# Antibody edits against an FeS cluster biogenesis domain-containing protein

Target, the FeS cluster biogenesis domain-containing protein from Paenibacillus (residues unprefixed): MYIHLTDAAAERLSSYDLAEGERFRLVYDAEGCGCAVSGVAALWLTNAPESDEREAQTNVGNVSIAYLQRHEVFFEDRLRLDYNPERRAFRLSSNGQIYGNGIDVIDRRAALRTPADAPR

Starting antibody Fv (H: for heavy, L: for light, each chain numbered sequentially): VH: EVQLVQSGAEVKKPGASVKVSCKASGYTFLLYIIHWVRQAPGQGLEWIGGINTVFDVPIYRRKFQGRVTMTADTSTSTVYMELSSLRSEDTAVYYCARRHKRSLDYWGQGTLVTVSS VL: DVQVTQSPSSLSASVGDRVTITCRSSQSTDNEWGKNSLSWYLHKPGKAPQLLIYEISKRASGVPDRFSGSGSGTDFTLTISSLQPEDFATYYCMQVDDLVYTFGQGTKVEIK

Here is the predicted structure of the unmutated complex.
Amino acid sequence: MYIHLTDAAAERLSSYDLAEGERFRLVYDAEGCGCAVSGVAALWLTNAPESDEREAQTNVGNVSIAYLQRHEVFFEDRLRLDYNPERRAFRLSSNGQIYGNGIDVIDRRAALRTPADAPR
Amino acid sequence: EVQLVQSGAEVKKPGASVKVSCKASGYTFLLYIIHWVRQAPGQGLEWIGGINTVFDVPIYRRKFQGRVTMTADTSTSTVYMELSSLRSEDTAVYYCARRHKRSLDYWGQGTLVTVSS
Amino acid sequence: DVQVTQSPSSLSASVGDRVTITCRSSQSTDNEWGKNSLSWYLHKPGKAPQLLIYEISKRASGVPDRFSGSGSGTDFTLTISSLQPEDFATYYCMQVDDLVYTFGQGTKVEIK
């Protein structure tokens, strides 16, 4: 999977101060979106690895986006991620379709023990 | 076998709306996009738009923006196209087609929509 | 907006003739999405359109070897090496560029 980030998208994702083990993940989310659809494209900020997680290739070296192998079937092999600063939302598309227009980063990080109590 | 079966012919008056259905079978519905293309009498093929059935996100040609709505019902493997504020120029055969590899590989049988006063 | 122009608009030919149809786009198919966004279709009156060629030069399943596609950039060609009676139809190219699907105006092939 290749994701081309626009300058605005790369800047927005770079503004997150990620801790070790934190990453962005492109997901197909079939749960609880409140819409009459089968699922939505979402960006998760996560610290919980998955066994079928893979790294997407991008046009920028300082931004990493993961995806799940089981979700790959819902996306094309070449994608574009754009960010609208006025709407504070991402758009994900390919040459021939749009996957989502109002994509936010959704914080899915689990709480960790304090660093003094849980050396990891 | 892949099949796209469309609803029957429609006769409408100017200013009305029409809703055409396209029922898919023989493939995994959620993995493919459905597009709509029309042909008016004596004219070429004209792309109207398409809908991503997984994410329920449509794209429309600018000329139809504001008059067309595309929806998908995954429980019945059916896509709908509704065209409103009909004019005589909207008289055409309307096709649904499945997108694969940036092309339209399987087509419905077509639905004649006639707009007349 | 992308413009796609076919040439000729119509032609008459005999069975066995070699027929060449060209498709010219105002925008290159060589972009951030890759190079293979052009396809060719056959359309007969009263029938649904049929995919002939996808990704510039690949024949769709069941399409006879007499149909071939070629080209790059903005210029593309459909060739029918030996025209058959069943090839009487209108032919369309289509390009996908930046969320827009654009058909050429069509080329009507009539048998003399």

All structures and outcomes here are computed predictions, not laboratory measurements.

## The light-chain loops near Asn95

Design 1. If L:Trp33Ser were built, would it bind better than the reference, meaning the best design so far (here, the start)?

Result: Probably not; it is predicted to fall far short. The tryptophan lies against Leu79, Arg80, Ser94 and Asn95 and hydrogen-bonds to Asn95. With serine, the antibody cannot be placed reliably, perhaps because so small a side chain cannot cover that surface. Tryptophan stays.

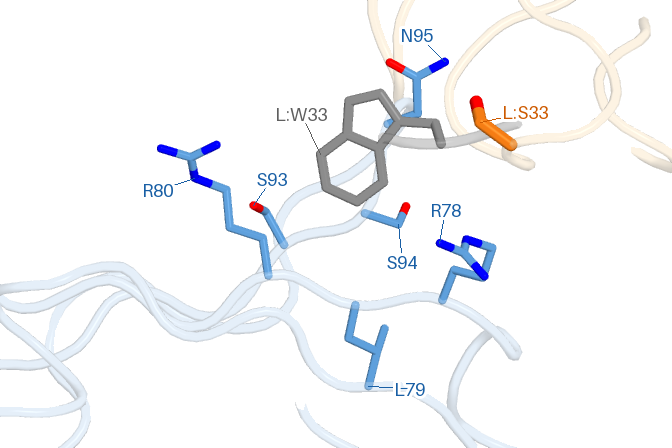
L:Trp33Ser laid onto the starting pose near Leu79, Arg80, Ser94 and Asn95, with the old side chain gray, the new one orange and target residues blue. Each close-up shows one of several predicted models, with close polar atoms joined by dashes; the text follows the consensus of the predictions, so the two can differ.

Design 2. Is L:Asp97Tyr expected to keep, gain or lose binding?

Result: It is predicted to gain a great deal, and becomes the reference. Both residues only graze Asn95, so direct contacts do not explain the gain. Neighboring L:Asp98 acquires a salt bridge to Arg80, and removing an adjacent negative charge may help it settle there.

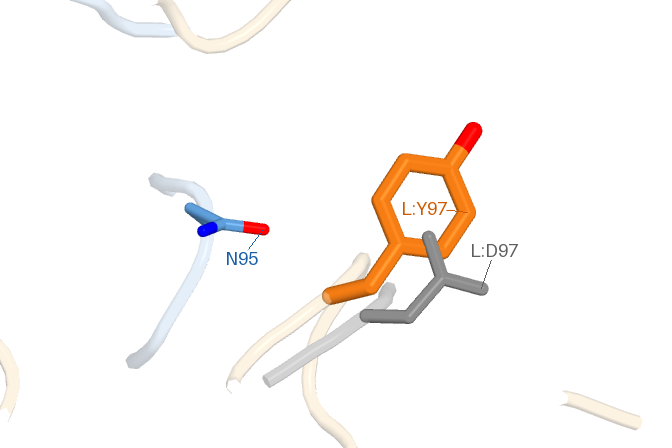
L:Asp97Tyr beside the target's Asn95.

## The heavy chain around Tyr28 and Phe74

Design 3. Is the predicted effect of H:Val54Gly on affinity enhancing, neutral or detrimental?

Result: Enhancing in the prediction, and the edit is carried forward. Valine's packing against Tyr28 and Phe74 gives way to a backbone hydrogen bond to Tyr28, while the backbone still pairs with Gly39. H:Leu31 now reaches Phe74, and framework residue H:Thr74 touches Ala36 and hydrogen-bonds to its backbone. Glycine's small size or flexibility may let the heavy chain fit more closely.

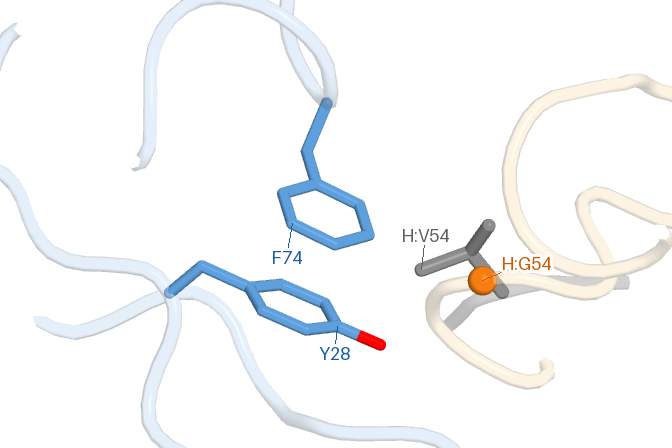
H:Val54Gly with the target's Tyr28 and Phe74.

Design 4. Would H:Leu30Asn be a step backward for this binder?

Result: Yes, predicted binding worsens, so leucine stays. It only brushes Tyr28, Val37, Ser38 and Phe74, and asparagine keeps just the light contact with the aromatic rings. H:Thr74 also loses its hold on Ala36. A nonpolar residue here may help steady this edge of the interface.

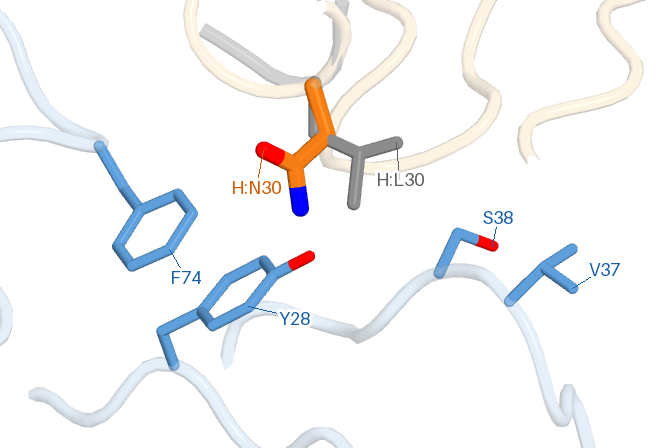
H:Leu30Asn near the target's Tyr28, Val37, Ser38 and Phe74.

Design 5. Assuming H:Phe55Leu were built, would it beat the reference at binding the target?

Result: Probably not; its computed binding is far weaker. Phenylalanine nestles among Tyr28, Val40, Ala41, Phe74, Phe75 and Tyr99. Leucine loses Phe74 and Phe75, and H:Thr74 parts from Ala36. This aromatic pocket seems to need the shape of a phenyl ring as well as its nonpolar character. The reference stands.

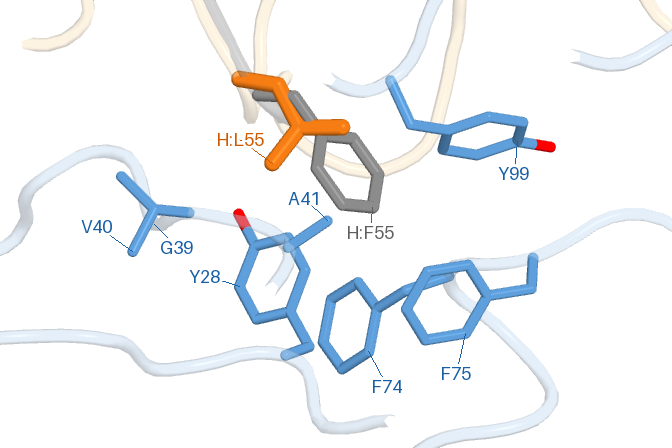
H:Phe55Leu among the target's Tyr28, Val40, Ala41, Phe74, Phe75 and Tyr99.

Design 6. Should H:Gly54Val with H:Arg99Leu be expected to keep, gain or lose binding?

Result: The pair is predicted to lose binding and is dropped. Valine again rests on Tyr28 and Phe74, without the backbone bond to Tyr28 or the H:Thr74 contacts with Ala36. Leucine gives up arginine's salt bridge to Glu76 and finds no lasting partner. Design 3 already favors glycine over valine, so the arginine's own contribution is unclear.

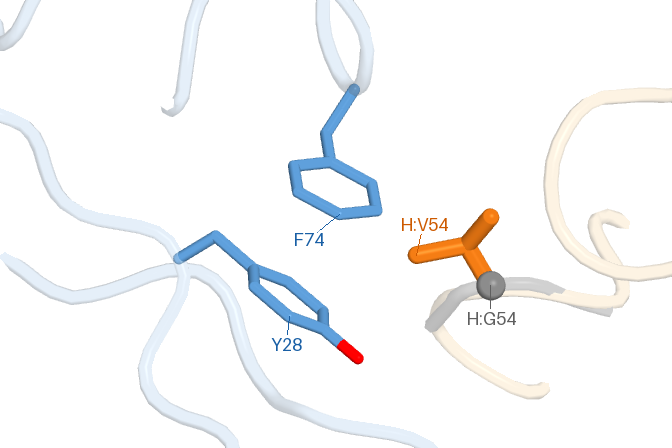
H:Gly54Val with the target's Tyr28 and Phe74.

## Arg80 and the loop from Asn95 to Ile98

Design 7. Taken together, are L:Val96His and L:Tyr101Ser enhancing, neutral or detrimental for predicted affinity?

Result: Strongly detrimental, as modelled, and neither is kept. In the reference, valine sits against Asn95 and bonds to it through its own backbone, while tyrosine covers Gly96 and bonds to that residue's backbone. The edited antibody has no dependable placement. Crowding by histidine or a gap left by serine could be responsible.

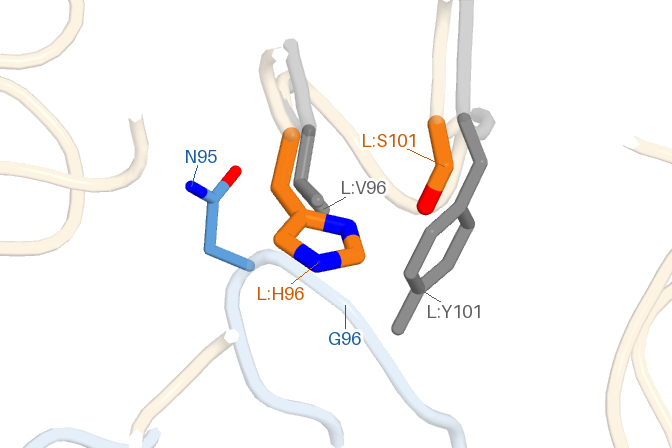
L:Val96His and L:Tyr101Ser beside the target's Asn95 and Gly96.

Design 8. Would H:Ile59His set this binder back?

Result: No, predicted binding more or less stands still, and the reference keeps isoleucine. Either side chain leans on Ile98, suggesting some tolerance here. H:Asn52 gains a hydrogen bond to the Ile98 backbone while L:Asp98 loses its backbone pairing with Asn95, changes that may offset each other.

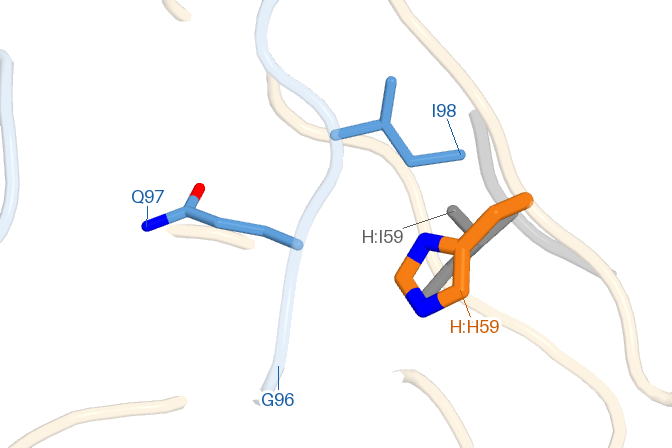
H:Ile59His near the target's Gly96, Gln97 and Ile98.

Design 9. If L:Glu32Tyr were made, would it bind better than the reference?

Result: Probably not; it is predicted to fall short. Tyrosine keeps the backbone bond to Arg78 and reaches His4, but replaces glutamate's salt bridge to Arg80 with a hydrogen bond. L:Asp98 loses its bridge to Arg80 too. That arginine appears to prefer acidic partners, and glutamate stays.

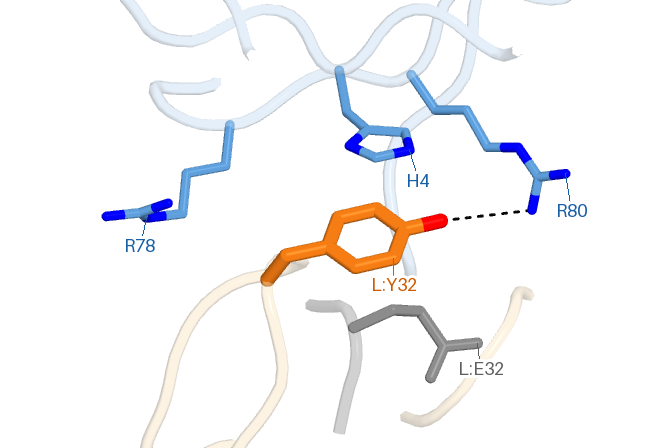
L:Glu32Tyr with the target's His4, Arg78 and Arg80.

Design 10. Is L:Leu99His likely to keep, gain or lose binding?

Result: A large loss is expected, so leucine remains. Histidine preserves the backbone pairing with Asn95 and the packing against Gln97 and Ile98. It adds contact with Ser93 and a bond to the Ser94 backbone, but leaves Gly96, and the bridge from L:Asp98 to Arg80 disappears. Leucine's nonpolar fit seems worth more than the added contacts.

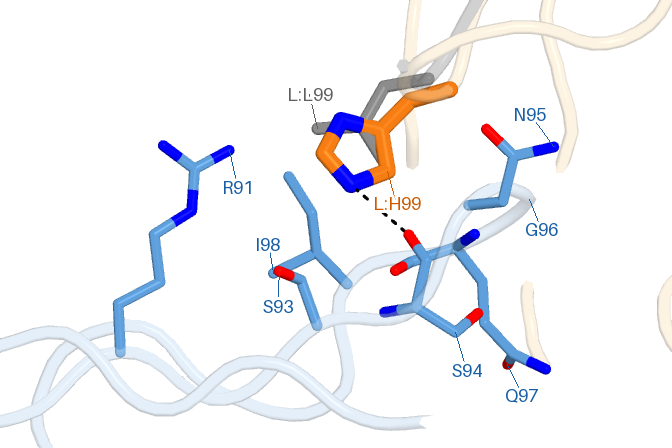
L:Leu99His along the target's Ser93 to Ile98 stretch.

## The aromatic patch and the surface around Glu76

Design 11. How would you classify the predicted effect of H:Phe55Trp on affinity: enhancing, neutral or detrimental?

Result: Severely detrimental in the prediction. Phenylalanine fits the pocket lined by Tyr28, Phe74, Phe75 and Tyr99, whereas tryptophan yields no trustworthy bound arrangement. Alongside the leucine result, this suggests a pocket with little tolerance for either smaller or larger side chains. Phenylalanine stays.

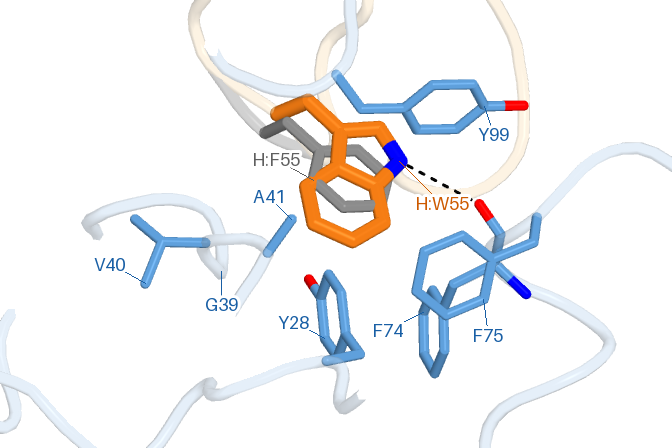
H:Phe55Trp with the target's Tyr28, Val40, Ala41, Phe74, Phe75 and Tyr99.

Design 12. Would H:Ile33Asp with H:Arg102Asp be a step backward?

Result: No, it is a predicted step forward, and both edits enter the reference. H:Asp33 touches Gln97 as isoleucine does. H:Asp102 trades arginine's salt bridge with Asp77 for a hydrogen bond to Asn95, and sits near the like-charged Glu76. H:Asn52 gains packing against Gln97 and a bond to the Ile98 backbone, while H:Thr74 shifts its packing from Ala36 to Val37. These gains may outweigh the unfavorable charges, but neither edit can be credited alone.

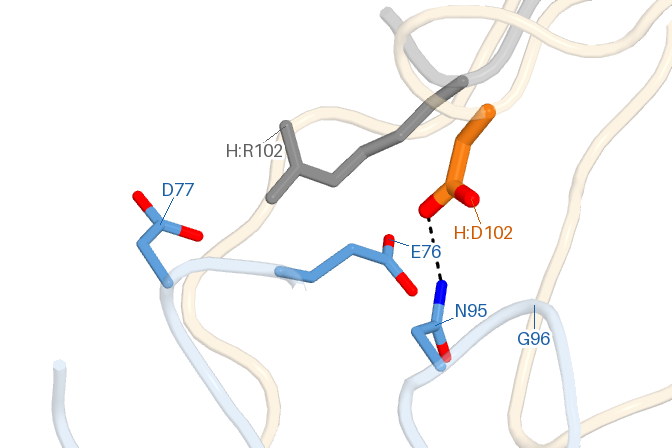
H:Arg102Asp near the target's Glu76, Asp77, Asn95 and Gly96.

Design 13. Assuming H:Gly54Arg and L:Tyr101Trp were built together, would they beat the reference?

Result: Probably not; modelled binding is weaker, and both are set aside. Arginine keeps glycine's backbone bonds, lies against Phe74, and hydrogen-bonds to Tyr99 and the Phe74 backbone. Tryptophan reproduces tyrosine's contacts with Gly96. The contacts do not explain the loss, though the extra bulk at either site may carry a cost.

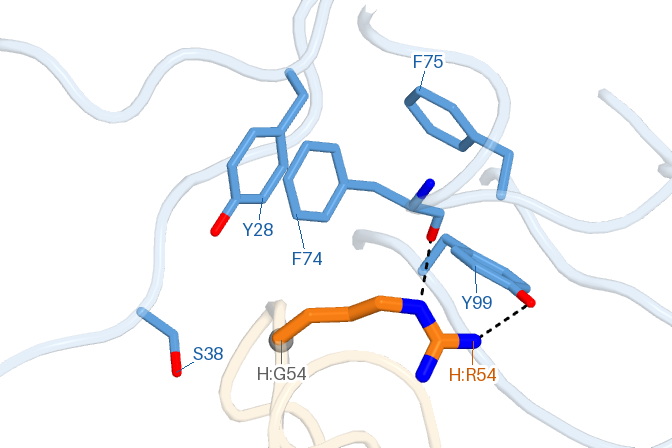
H:Gly54Arg among the target's Tyr28, Ser38, Phe74, Phe75 and Tyr99.

Design 14. Is H:Leu31Ala with H:Asp102Pro expected to keep, gain or lose binding?

Result: It is expected to lose binding, leaving the reference unchanged. Alanine scarcely reaches Val73 and Phe74, which leucine covers. Proline lacks aspartate's bond to Asn95 and makes no stable target contact, and L:Lys35 loses a salt bridge to Glu76. Lost packing, lost polar contacts or both could account for the decline.

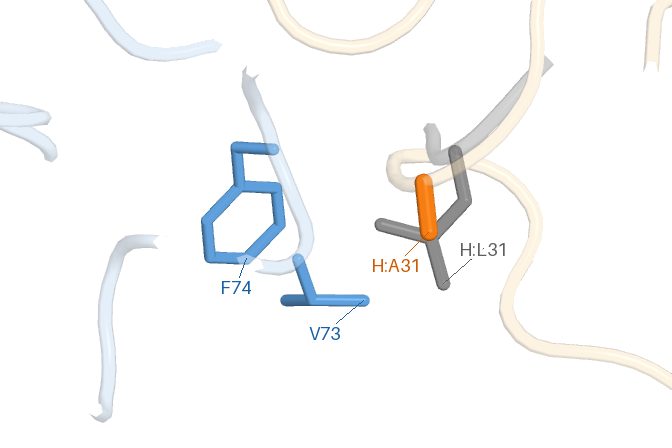
H:Leu31Ala beside the target's Val73 and Phe74.

Design 15. Is H:Gly54Asp enhancing, neutral or detrimental for predicted affinity?

Result: Detrimental, as computed, so glycine stays. Aspartate touches Tyr28 and Ser38 and hydrogen-bonds to Tyr28 and the Gly39 backbone, in place of glycine's backbone bonds. H:Thr53 loses its backbone bond to Ser38, and H:Phe55 gains Gly39 but loses Phe74. As with valine, a side chain here may disturb the surrounding fit.

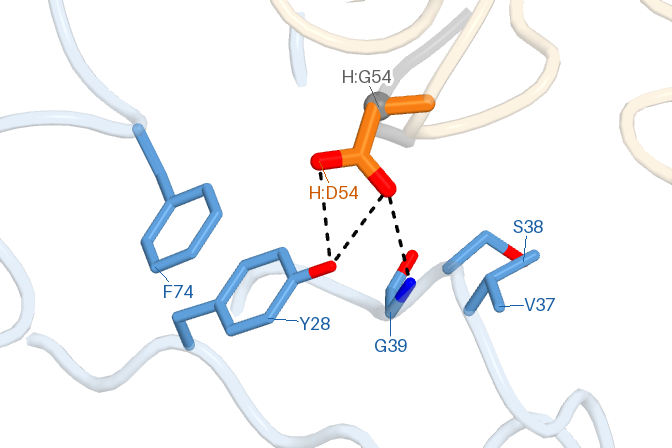
H:Gly54Asp near the target's Tyr28, Val37, Ser38, Gly39 and Phe74.

Design 16. Would H:Phe55Leu with L:Tyr101Gln move this binder backward?

Result: Yes, predicted binding worsens, and neither edit is kept. Leucine picks up Gly39 but misses Ala41, Phe74 and Phe75, while glutamine fails to maintain tyrosine's hold on Gly96. The drop is milder than for H:Phe55Leu alone, but the reference differs, so this does not show that glutamine helps.

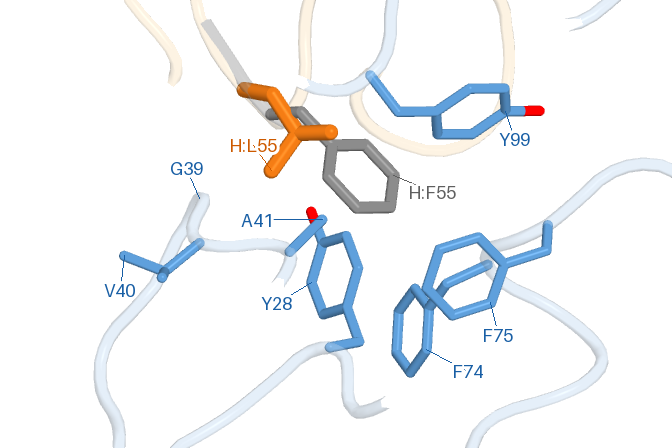
H:Phe55Leu with the target's Tyr28, Gly39, Val40, Ala41, Phe74, Phe75 and Tyr99.

## The whole interface

Design 12 is the best overall, carrying L:Asp97Tyr, H:Val54Gly, H:Ile33Asp and H:Arg102Asp. It is predicted to bind far better than the start, with a confidently modelled interface.

Its sequence: VH: EVQLVQSGAEVKKPGASVKVSCKASGYTFLLYDIHWVRQAPGQGLEWIGGINTGFDVPIYRRKFQGRVTMTADTSTSTVYMELSSLRSEDTAVYYCARRHKDSLDYWGQGTLVTVSS VL: DVQVTQSPSSLSASVGDRVTITCRSSQSTDNEWGKNSLSWYLHKPGKAPQLLIYEISKRASGVPDRFSGSGSGTDFTLTISSLQPEDFATYYCMQVYDLVYTFGQGTKVEIK

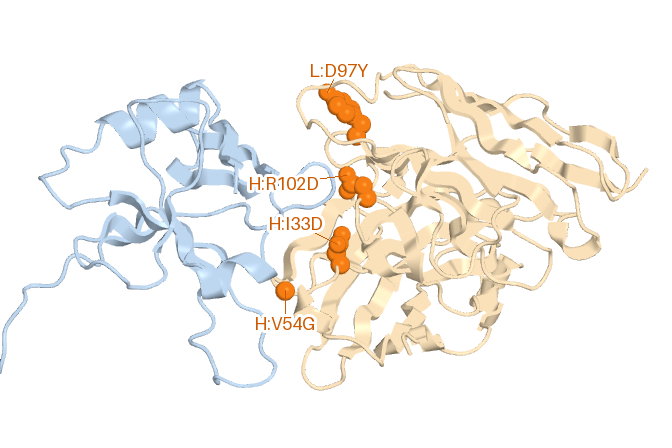
The whole final complex, with the target pale blue, the binder pale orange and side chains that differ from the start as orange spheres.

At the target's aromatic patch, the predictions favor the phenyl ring of H:Phe55, no side chain at H:Gly54, and nonpolar H:Leu30 at the edge. Around Arg80 and the Asn95 loop, they favor the broad ring of L:Trp33, nonpolar L:Leu99 and acidic L:Glu32, with L:Asp98 also pairing with Arg80. They strongly prefer L:Tyr97 to aspartate, although it hardly meets the target.

Support is less direct for the acidic pair H:Asp33 and H:Asp102, nonpolar H:Leu31 and L:Val96, aromatic L:Tyr101 and basic H:Arg99, since each changes only alongside another edit. Histidine is tolerated in place of H:Ile59.

The predictions argue against resizing H:Phe55, shrinking L:Trp33, making L:Leu99 polar, removing Arg80's acidic partners or adding a side chain at H:Gly54, even when the replacement brings new contacts.